Client: Which surface of this HD domain-containing protein from Mesorhizobium does my nanobody cover?

The target sequence is: MSIFYRAAKIAEQAHASQHDKTGGPYIDHCRRVVDAVETIDQKVVAYLHDVLEKSEGWSRAKLEEAGFGPTIAAAVDAMTRREGEDYFAFVRRAASNPLALPVKRADLADNIWQSKQIGASTAKYEEALRILDDEFTK

The starting nanobody is: QVQLVEYGGGSVQAGGYLRLSCVASGSISSFHAMGWYRQAPGKERELVASIYRSGYTGYADSVKGRFTISRDNAKNTVYLQMNSLKPEDTAVYYCAALSVPVRVREYWGQGTQVTVSS

The predicted pose of the binder on its target:
């Protein structure tokens, strides 16, 4: 079983009862982020990007044990906000990981579109995207 | 560069219907999402309908059950079927498309006026 298929199954189970801000299935948000990135490793990280935050029983160590390896596990960890971490400090930390950077960009874009759909503020996400574009995009 | 052009705007009575089209100068199948915004005088633009590359759709609460977004990839066209129109639907309607890879960019049409009279 490929690591891509394994990532999809883990994300489907982890998010089975969760919803995005528009009320749709959270797994569909993950699939949209997957569709917006290019490489297989990026798509794996995109599937898993909220698993550590939103699911019990998963950790960076368990992702490595599941066969994703240290590079993918580190990128998923970089996408996971730490308790008490300033949001923009988190954004910069995620963007500093080369595998996570394109995934974070896609995640922000999807969140902006979702926020527009429900008439919510996009200001936080747009500033985060500006940080990525100005400080980390070559 | 992709150009988007809206068609189908006009004046109708309350309770009526209109169908808007958005024709792209290039392939629409690679966009992350396409959608319809509207802007009434003195108000901010709002995203009222979305269609994602996967085919999933989303709607603002104010139009749910009345508006339907669809697309035809072969014609590079996105549609907005607007039924049971109300005077508060009066606005300029804009087609928009979202590209994500490398750098997030949103493409916009020039807009088409929809006027719904009581």
């Amino acid at each position: 079983m490929s690591i891509f298929y394994r990532a999809a199954k883990i994300a489907e189970q982890a998010h089975a009862s969760q919803h995005d801000k528009t009320g749709g299935p959270y797994i569909d948000h993950c699939r949209r982020v997957v569709d917006a990135v290019e490489t297989i490793d990026q798509k794996v990280v995109a599937y898993l990007h909220d698993v550590l935050e939103k699911s019990e029983g998963w950790s960076r160590a368990k992702l490595e044990e599941a066969g994703f390896g240290p590079t993918i596990a580190a990128a998923v960890d970089a996408m996971t906000r730490r308790e008490g971490e300033d949001y923009f400090a988190f954004v910069r930390r995620a963007a500093s990981n080369p595998l996570a950077l394109p995934v974070k960009r896609a995640d922000l874009a999807d969140n902006i579109w979702q926020s527009k759909q429900i008439g919510a503020s996009t200001a936080k996400y747009e500033e985060a995207l500006r940080i990525l574009d100005d400080e980390f995009t070559k | 560069q992709v150009q988007l052009v809206e068609y189908g705007g006009g004046s109708v009575q309350a309770g009526g219907y209109l169908r808007l089209s958005c024709v792209a100068s290039g392939s629409i199948s690679s966009f992350h999402a396409m959608g319809w915004y509207r802007q009434a005088p003195g108000k901010e633009r709002e995203l009222v309908a979305s269609i994602y590359r996967s085919g999933y759709t989303g709607y603002a609460d104010s139009v749910k059950g009345r508006f339907t977004i669809s697309r035809d990839n072969a014609k590079n066209t996105v549609y907005l079927q607007m039924n049971s129109l109300k005077p508060e639907d009066t606005a300029v309607y804009y087609c928009a498309a979202l590209s994500v890879p490398v750098r997030v960019r949103e493409y916009w049409g020039q807009g088409t006026q929809v006027t719904v009279s009581s």

Consultant: A mostly helical face. The target's D35 and R32 lie on one side, and the stretch from R105 to Q117, including W113, runs alongside, with L129 and D133 beyond. Numbering is sequential along each chain, with no antibody scheme. All structures and outcomes here are computed, and none is backed by experiment.

Client: What does E106D do? The binder's E106, in CDR3, forms a salt bridge with the target's K116.

Consultant: Predicted affinity is much lower, and no reliable binding pose emerges. Aspartate keeps the charge but is one carbon shorter, so the bridge probably depends on glutamate's reach.

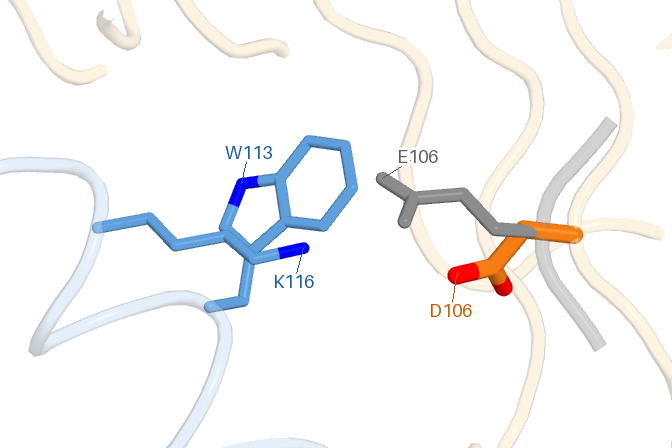
E106D overlaid on the earlier pose near target W113 and K116, with the old side chain gray, the new one orange and target residues blue. These views use one predicted model apiece and draw its polar contacts as dashes; the description keeps to bonds found in a majority of the models.

Client: Back on the starting design, what about Y59F? This CDR2 tyrosine only grazes the target's Q117.

Consultant: Predicted affinity is essentially unchanged. Phenylalanine grazes Q117 too, so the hydroxyl seems to contribute little. The start remains the working design.

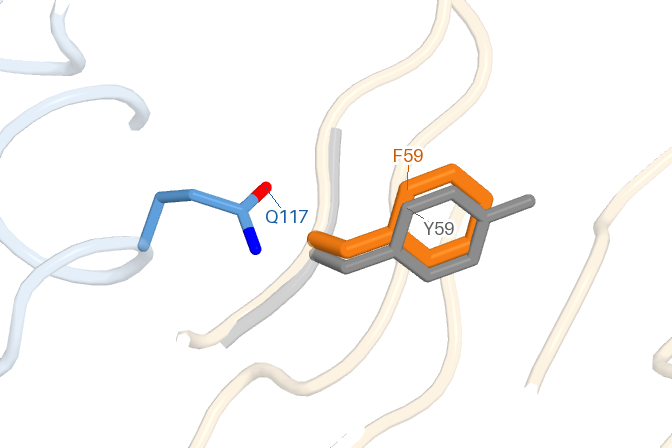
Y59F beside target Q117.

Client: And Y52R? The binder's Y52, in CDR2, rests against the target's R32 and W113.

Consultant: This variant has far lower predicted affinity, with no dependable placement on the target. It likely loses the fit of an aromatic ring while bringing positive charge close to the target's R32.

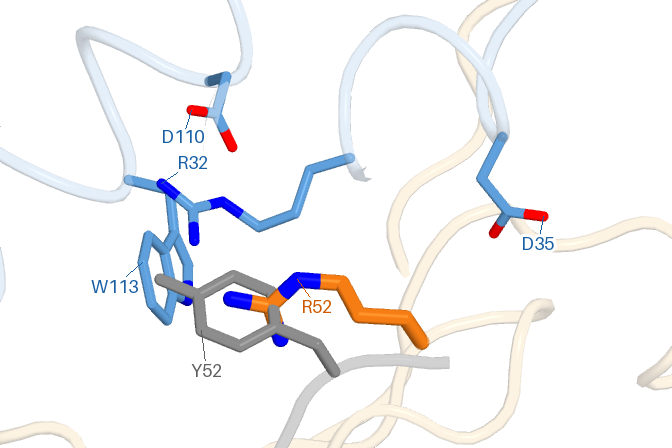
Y52R with target R32, D35, D110 and W113.

Client: How does G58W fare? That CDR2 glycine hardly reaches the target's Q117.

Consultant: Predicted affinity is higher, and this becomes the working design. The tryptophan lies against Q117, and the binder's Y52 gains a hydrogen bond to the same residue. The broad ring plausibly covers surface that glycine leaves bare. That appears to outweigh the binder's V100 leaving target A109 and its E106 approaching the like-charged target E126.

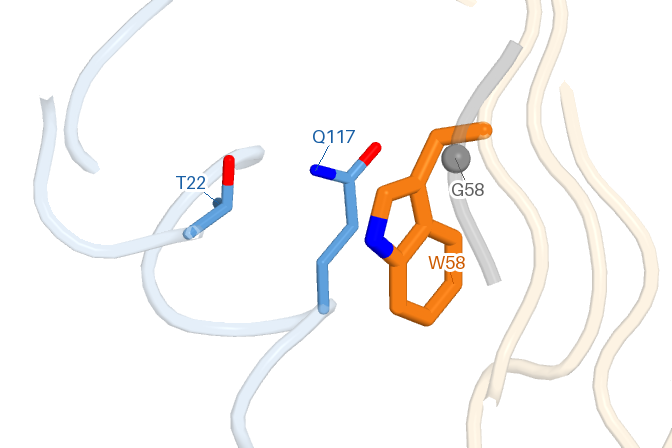
G58W with target T22 and Q117.

Client: What about V102I, in CDR3? The valine's backbone hydrogen-bonds to the target's R105.

Consultant: There is no real change in predicted affinity, so valine stays. Isoleucine keeps the bond, as one might expect of a contact made by the main chain.

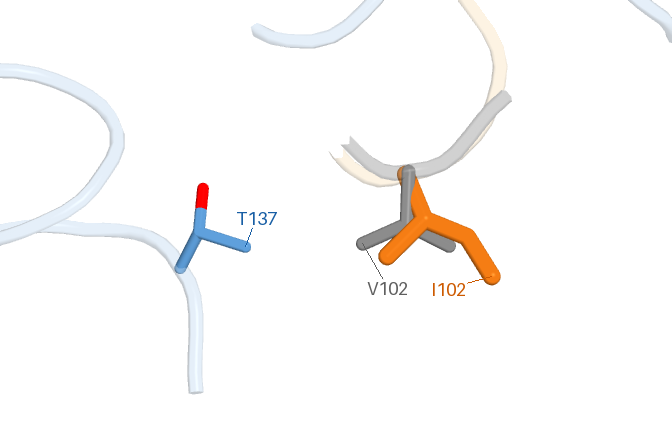
V102I near target T137.

Client: Take A33V+W58Y. The binder's A33, in CDR1, touches the target's W113, while its W58 covers Q117.

Consultant: The pair leaves predicted affinity much lower. Both new residues keep those partners, and the binder's V100 regains target A109. However, its Y37 and S50 lose hydrogen bonds to target K116 and Q117 respectively, and its H32 no longer lies against D110. Extra bulk at 33 or a smaller ring at 58 could unsettle the fit, but their effects cannot be separated.

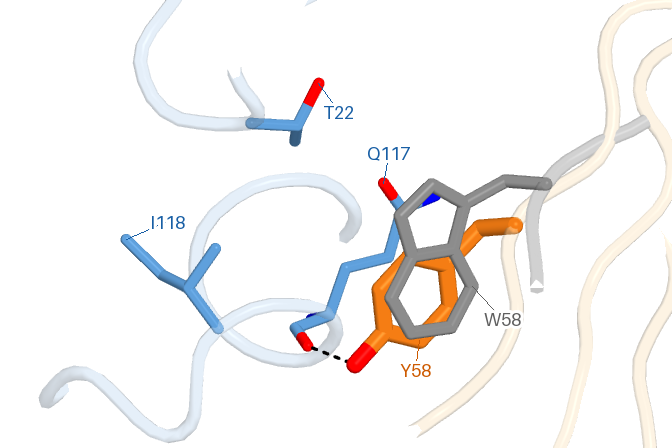
W58Y with target T22, Q117 and I118.

Client: What happens with Y52Q? In the working design, this tyrosine contacts the target's R32 and W113 and hydrogen-bonds to Q117.

Consultant: Predicted affinity drops sharply. The binder shifts, and its Q52 hydrogen-bonds to T22 in a target loop. Its H32 trades target D110 for D35, its S54 and Y56 reach D28 and G23, and its Y37 loses the bond to K116. The tyrosine ring seems to hold the binder in register, and the new contacts do not compensate.

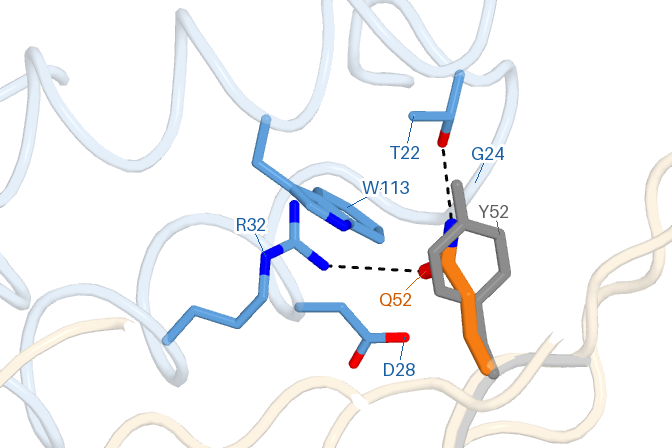
Y52Q with target T22, D28, R32 and W113, the old binder overlaid on the new pose.

Client: And S50N+V100G? The binder's S50, in CDR2, sits against the target's W113 and hydrogen-bonds to it and Q117. Its V100, in CDR3, touches target A36 and A106.

Consultant: Far lower predicted affinity results, without a trustworthy pose. Asparagine may crowd the serine's site, while glycine removes a nonpolar contact and loosens the loop. Either or both could be responsible.

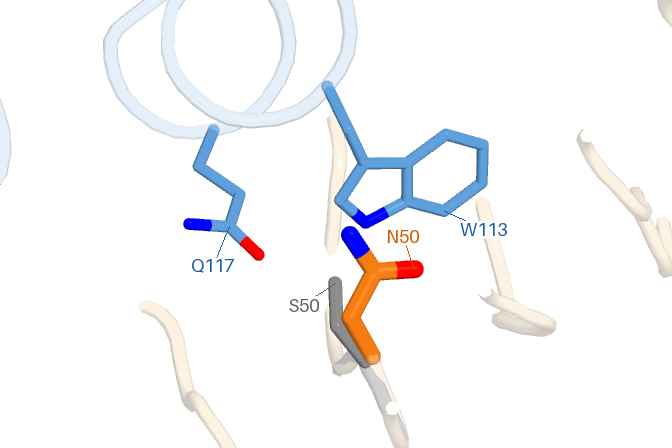
S50N overlaid on the earlier pose near target W113 and Q117.

Client: What of S50Y alone, at that same serine bonded to the target's W113 and Q117?

Consultant: Predicted affinity is much lower, and the complex has no convincing arrangement. Tyrosine also offers a hydroxyl, but on the far end of a large ring, probably too bulky for a spot so close to W113.

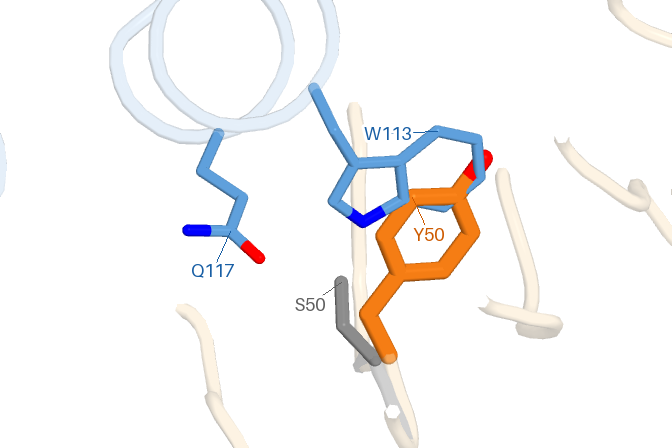
S50Y overlaid on the earlier pose near target W113 and Q117.

Client: How does Y52R do with the binder's W58 present, now that the tyrosine bonds to target Q117 besides touching R32 and W113?

Consultant: Again predicted affinity is far lower, with no reliable pose. Since both charged arginine and neutral glutamine fare poorly here, losing the ring is a likelier common cause than charge alone.

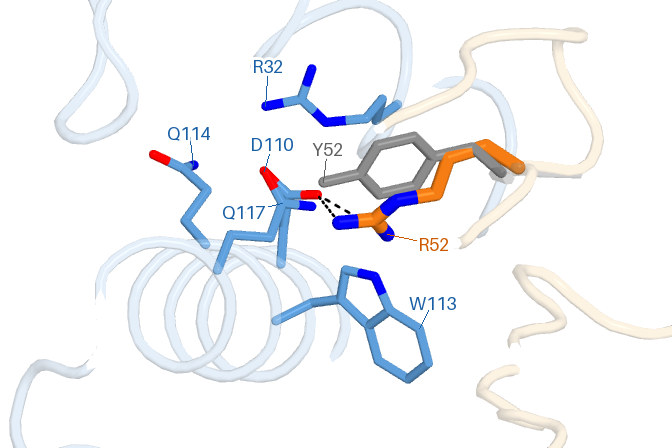
Y52R with target R32, D110, W113, Q114 and Q117.

Client: Consider A33V+V104N. The binder's A33 meets target W113, and its V104, in CDR3, nestles among target R105, A109 and L129.

Consultant: Predicted affinity falls a long way, and the binder's position becomes uncertain. Asparagine puts a polar amide against a largely nonpolar patch, which may be costly. Yet both variants containing A33V fare poorly, so crowding at W113 is also possible. Neither replacement is isolated.

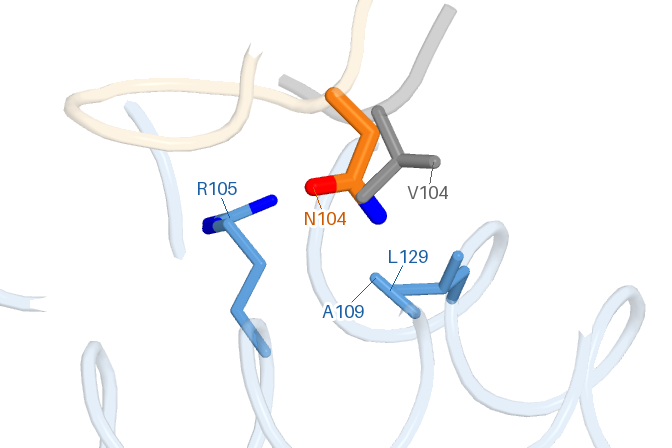
V104N with target R105, A109 and L129.

Client: What does S50R give, replacing the serine that bonds to the target's W113 and Q117?

Consultant: Much lower predicted affinity, and no credible pose. Arginine would add positive charge near the target's K116, but size is the simpler inference: asparagine, tyrosine and arginine are all larger than serine, and every variant carrying one here suffers.

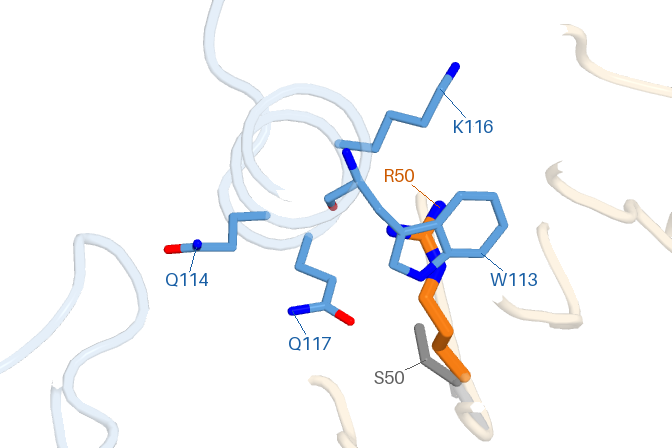
S50R overlaid on the earlier pose near target W113, Q114, K116 and Q117.

Client: And H32R+Y56Q? The binder's H32, in CDR1, touches the target's R32 and D110 and hydrogen-bonds to the latter. Its Y56, in CDR2, just brushes target D28 and R32.

Consultant: For this pair, predicted affinity is far lower and no well-defined pose appears. An arginine might pair with D110, but it would also be long and positive beside the target's own R32. That is only a suspicion, since both positions change together.

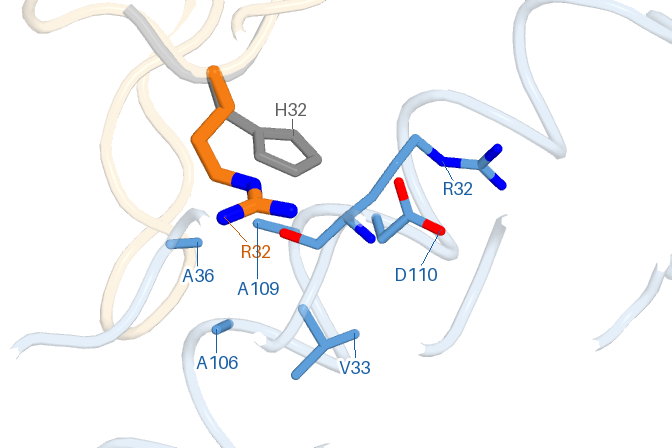
H32R overlaid on the earlier pose near target R32, A36, A106, A109 and D110.

Client: How about R53N+S54N, in CDR2? The binder's R53 hydrogen-bonds to the backbone of target D35, and its S54 scarcely meets that residue.

Consultant: Predicted affinity is higher, so both replacements join W58 in the working design. The binder's N53 hydrogen-bonds to D35 and N54 settles against it, although its framework Y37 loses the bond to target K116. Compact amides may fit around this aspartate more closely than the old pair, but the credit cannot be divided.

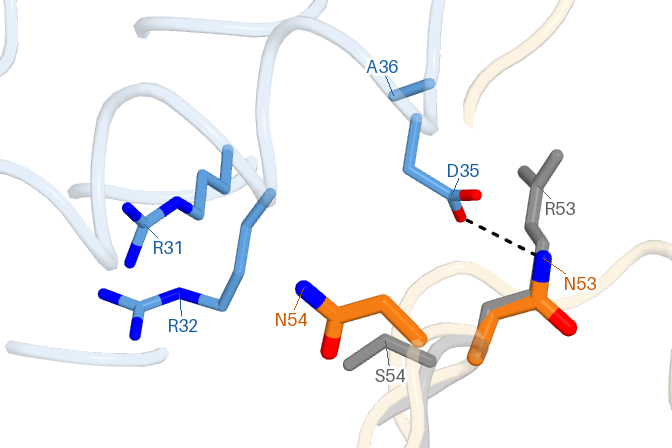
R53N+S54N with target R31, R32, D35 and A36.

Client: What about A96V, where the CDR3 alanine makes only glancing contact with the target's W113?

Consultant: Predicted affinity stays about level, and alanine is kept. Valine does rest against W113, so there is apparently room for it. The contacts do not explain why that brings no gain.

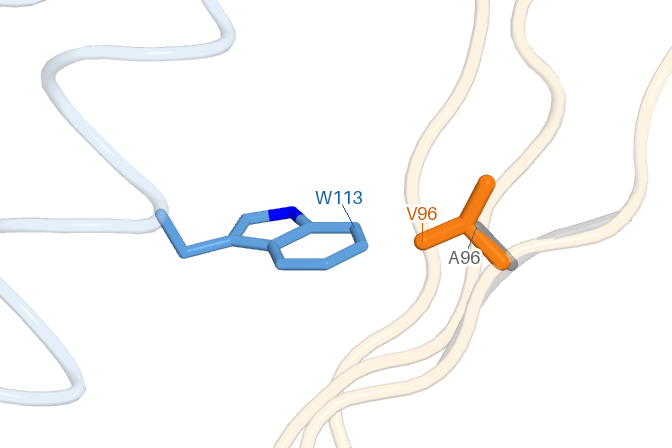
A96V beside target W113.

Client: And Y56Q alone, replacing the tyrosine that brushes the target's D28 and R32?

Consultant: This variant has higher predicted affinity and becomes the working design. Glutamine lies against both residues, hydrogen-bonding to the backbone of D28 and to R32. Its amide can both donate and accept, which likely suits this polar site. The result also points to H32R as the trouble in the earlier pair, though binder positions 53 and 54 have changed since.

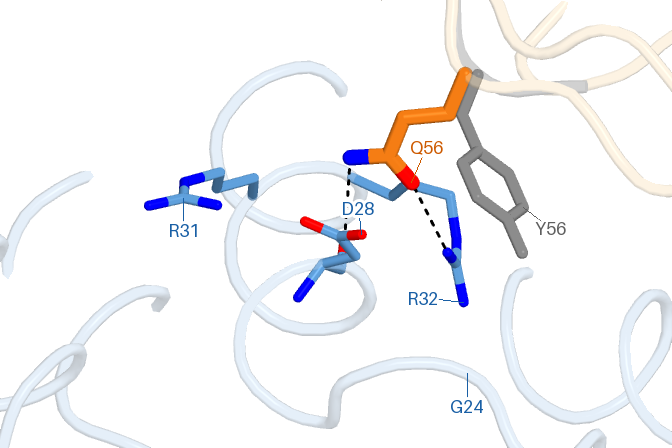
Y56Q with target G24, D28, R31 and R32.

Client: What does Q56K do, given that glutamine's bonds to the target's R32 and D28 backbone?

Consultant: Predicted affinity is lower, so glutamine stays. Lysine forms a salt bridge with D28, but the glutamine's contacts disappear, and the binder's N53 and N54 lose their hold on target D35. One charge pair seems a poor exchange for that network, especially with the target's positive R31 and R32 nearby.

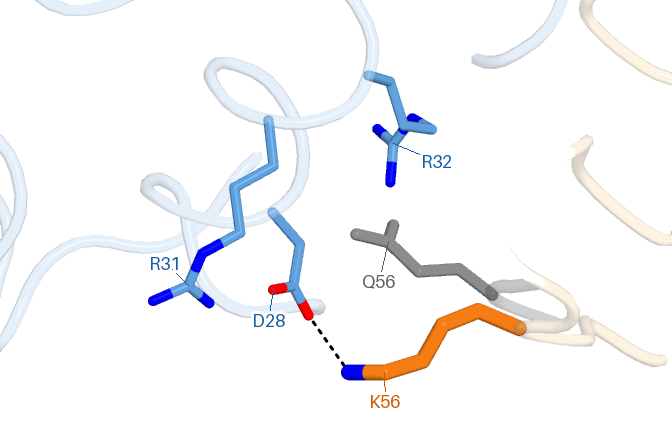
Q56K with target D28, R31 and R32.

Client: And H32F? The binder's histidine sits against target R32 and D110, with a hydrogen bond to D110.

Consultant: Predicted affinity is much the same, and histidine is retained. Phenylalanine gives up the bond but keeps both neighbours and reaches target A36, while the binder's V100 gains target R105. The added packing may offset the lost bond, suggesting that either ring can serve.

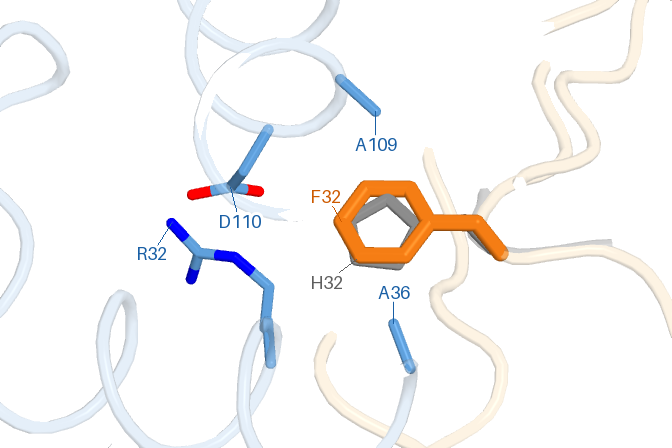
H32F with target R32, A36, A109 and D110.

Client: Which design comes out best overall?

Consultant: The one carrying R53N+S54N+Y56Q+G58W, all in CDR2. Its predicted affinity is far higher than the start's, and its interface is confidently modelled.

Its sequence is: QVQLVEYGGGSVQAGGYLRLSCVASGSISSFHAMGWYRQAPGKERELVASIYNNGQTWYADSVKGRFTISRDNAKNTVYLQMNSLKPEDTAVYYCAALSVPVRVREYWGQGTQVTVSS

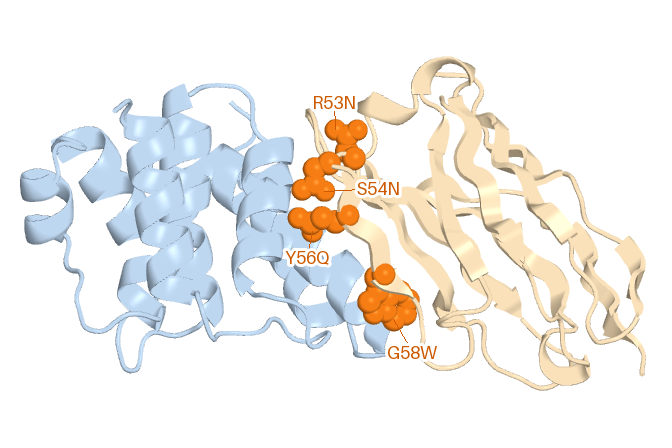
The final complex, with the target pale blue, the binder pale orange and side chains that differ from the start as orange spheres.

Client: So what does this target want from a binder?

Consultant: The predictions favor a close fit around the target's W113 and Q117: a small serine at binder position 50, tyrosine at 52 and tryptophan at 58, with L47 and L98 also lying against W113. Along the target's D28, R32 and D35, they favor neutral amides, namely glutamine at binder position 56 and the asparagine pair at 53 and 54. Position 32 accepts histidine or phenylalanine.

In CDR3, they favor glutamate at 106, long enough to reach target K116. The binder's R103 also pairs with target D133, though it is never varied. Keeping A33, V100 and V104 is prudent, with the caution that each is changed only in combination. Conservative replacements at 59, 96 and 102 make little difference.

The predictions argue against enlarging the binder's S50, removing the ring at 52, shortening E106, or placing positive side chains at 52, 56 and probably 32, close to the target's R32.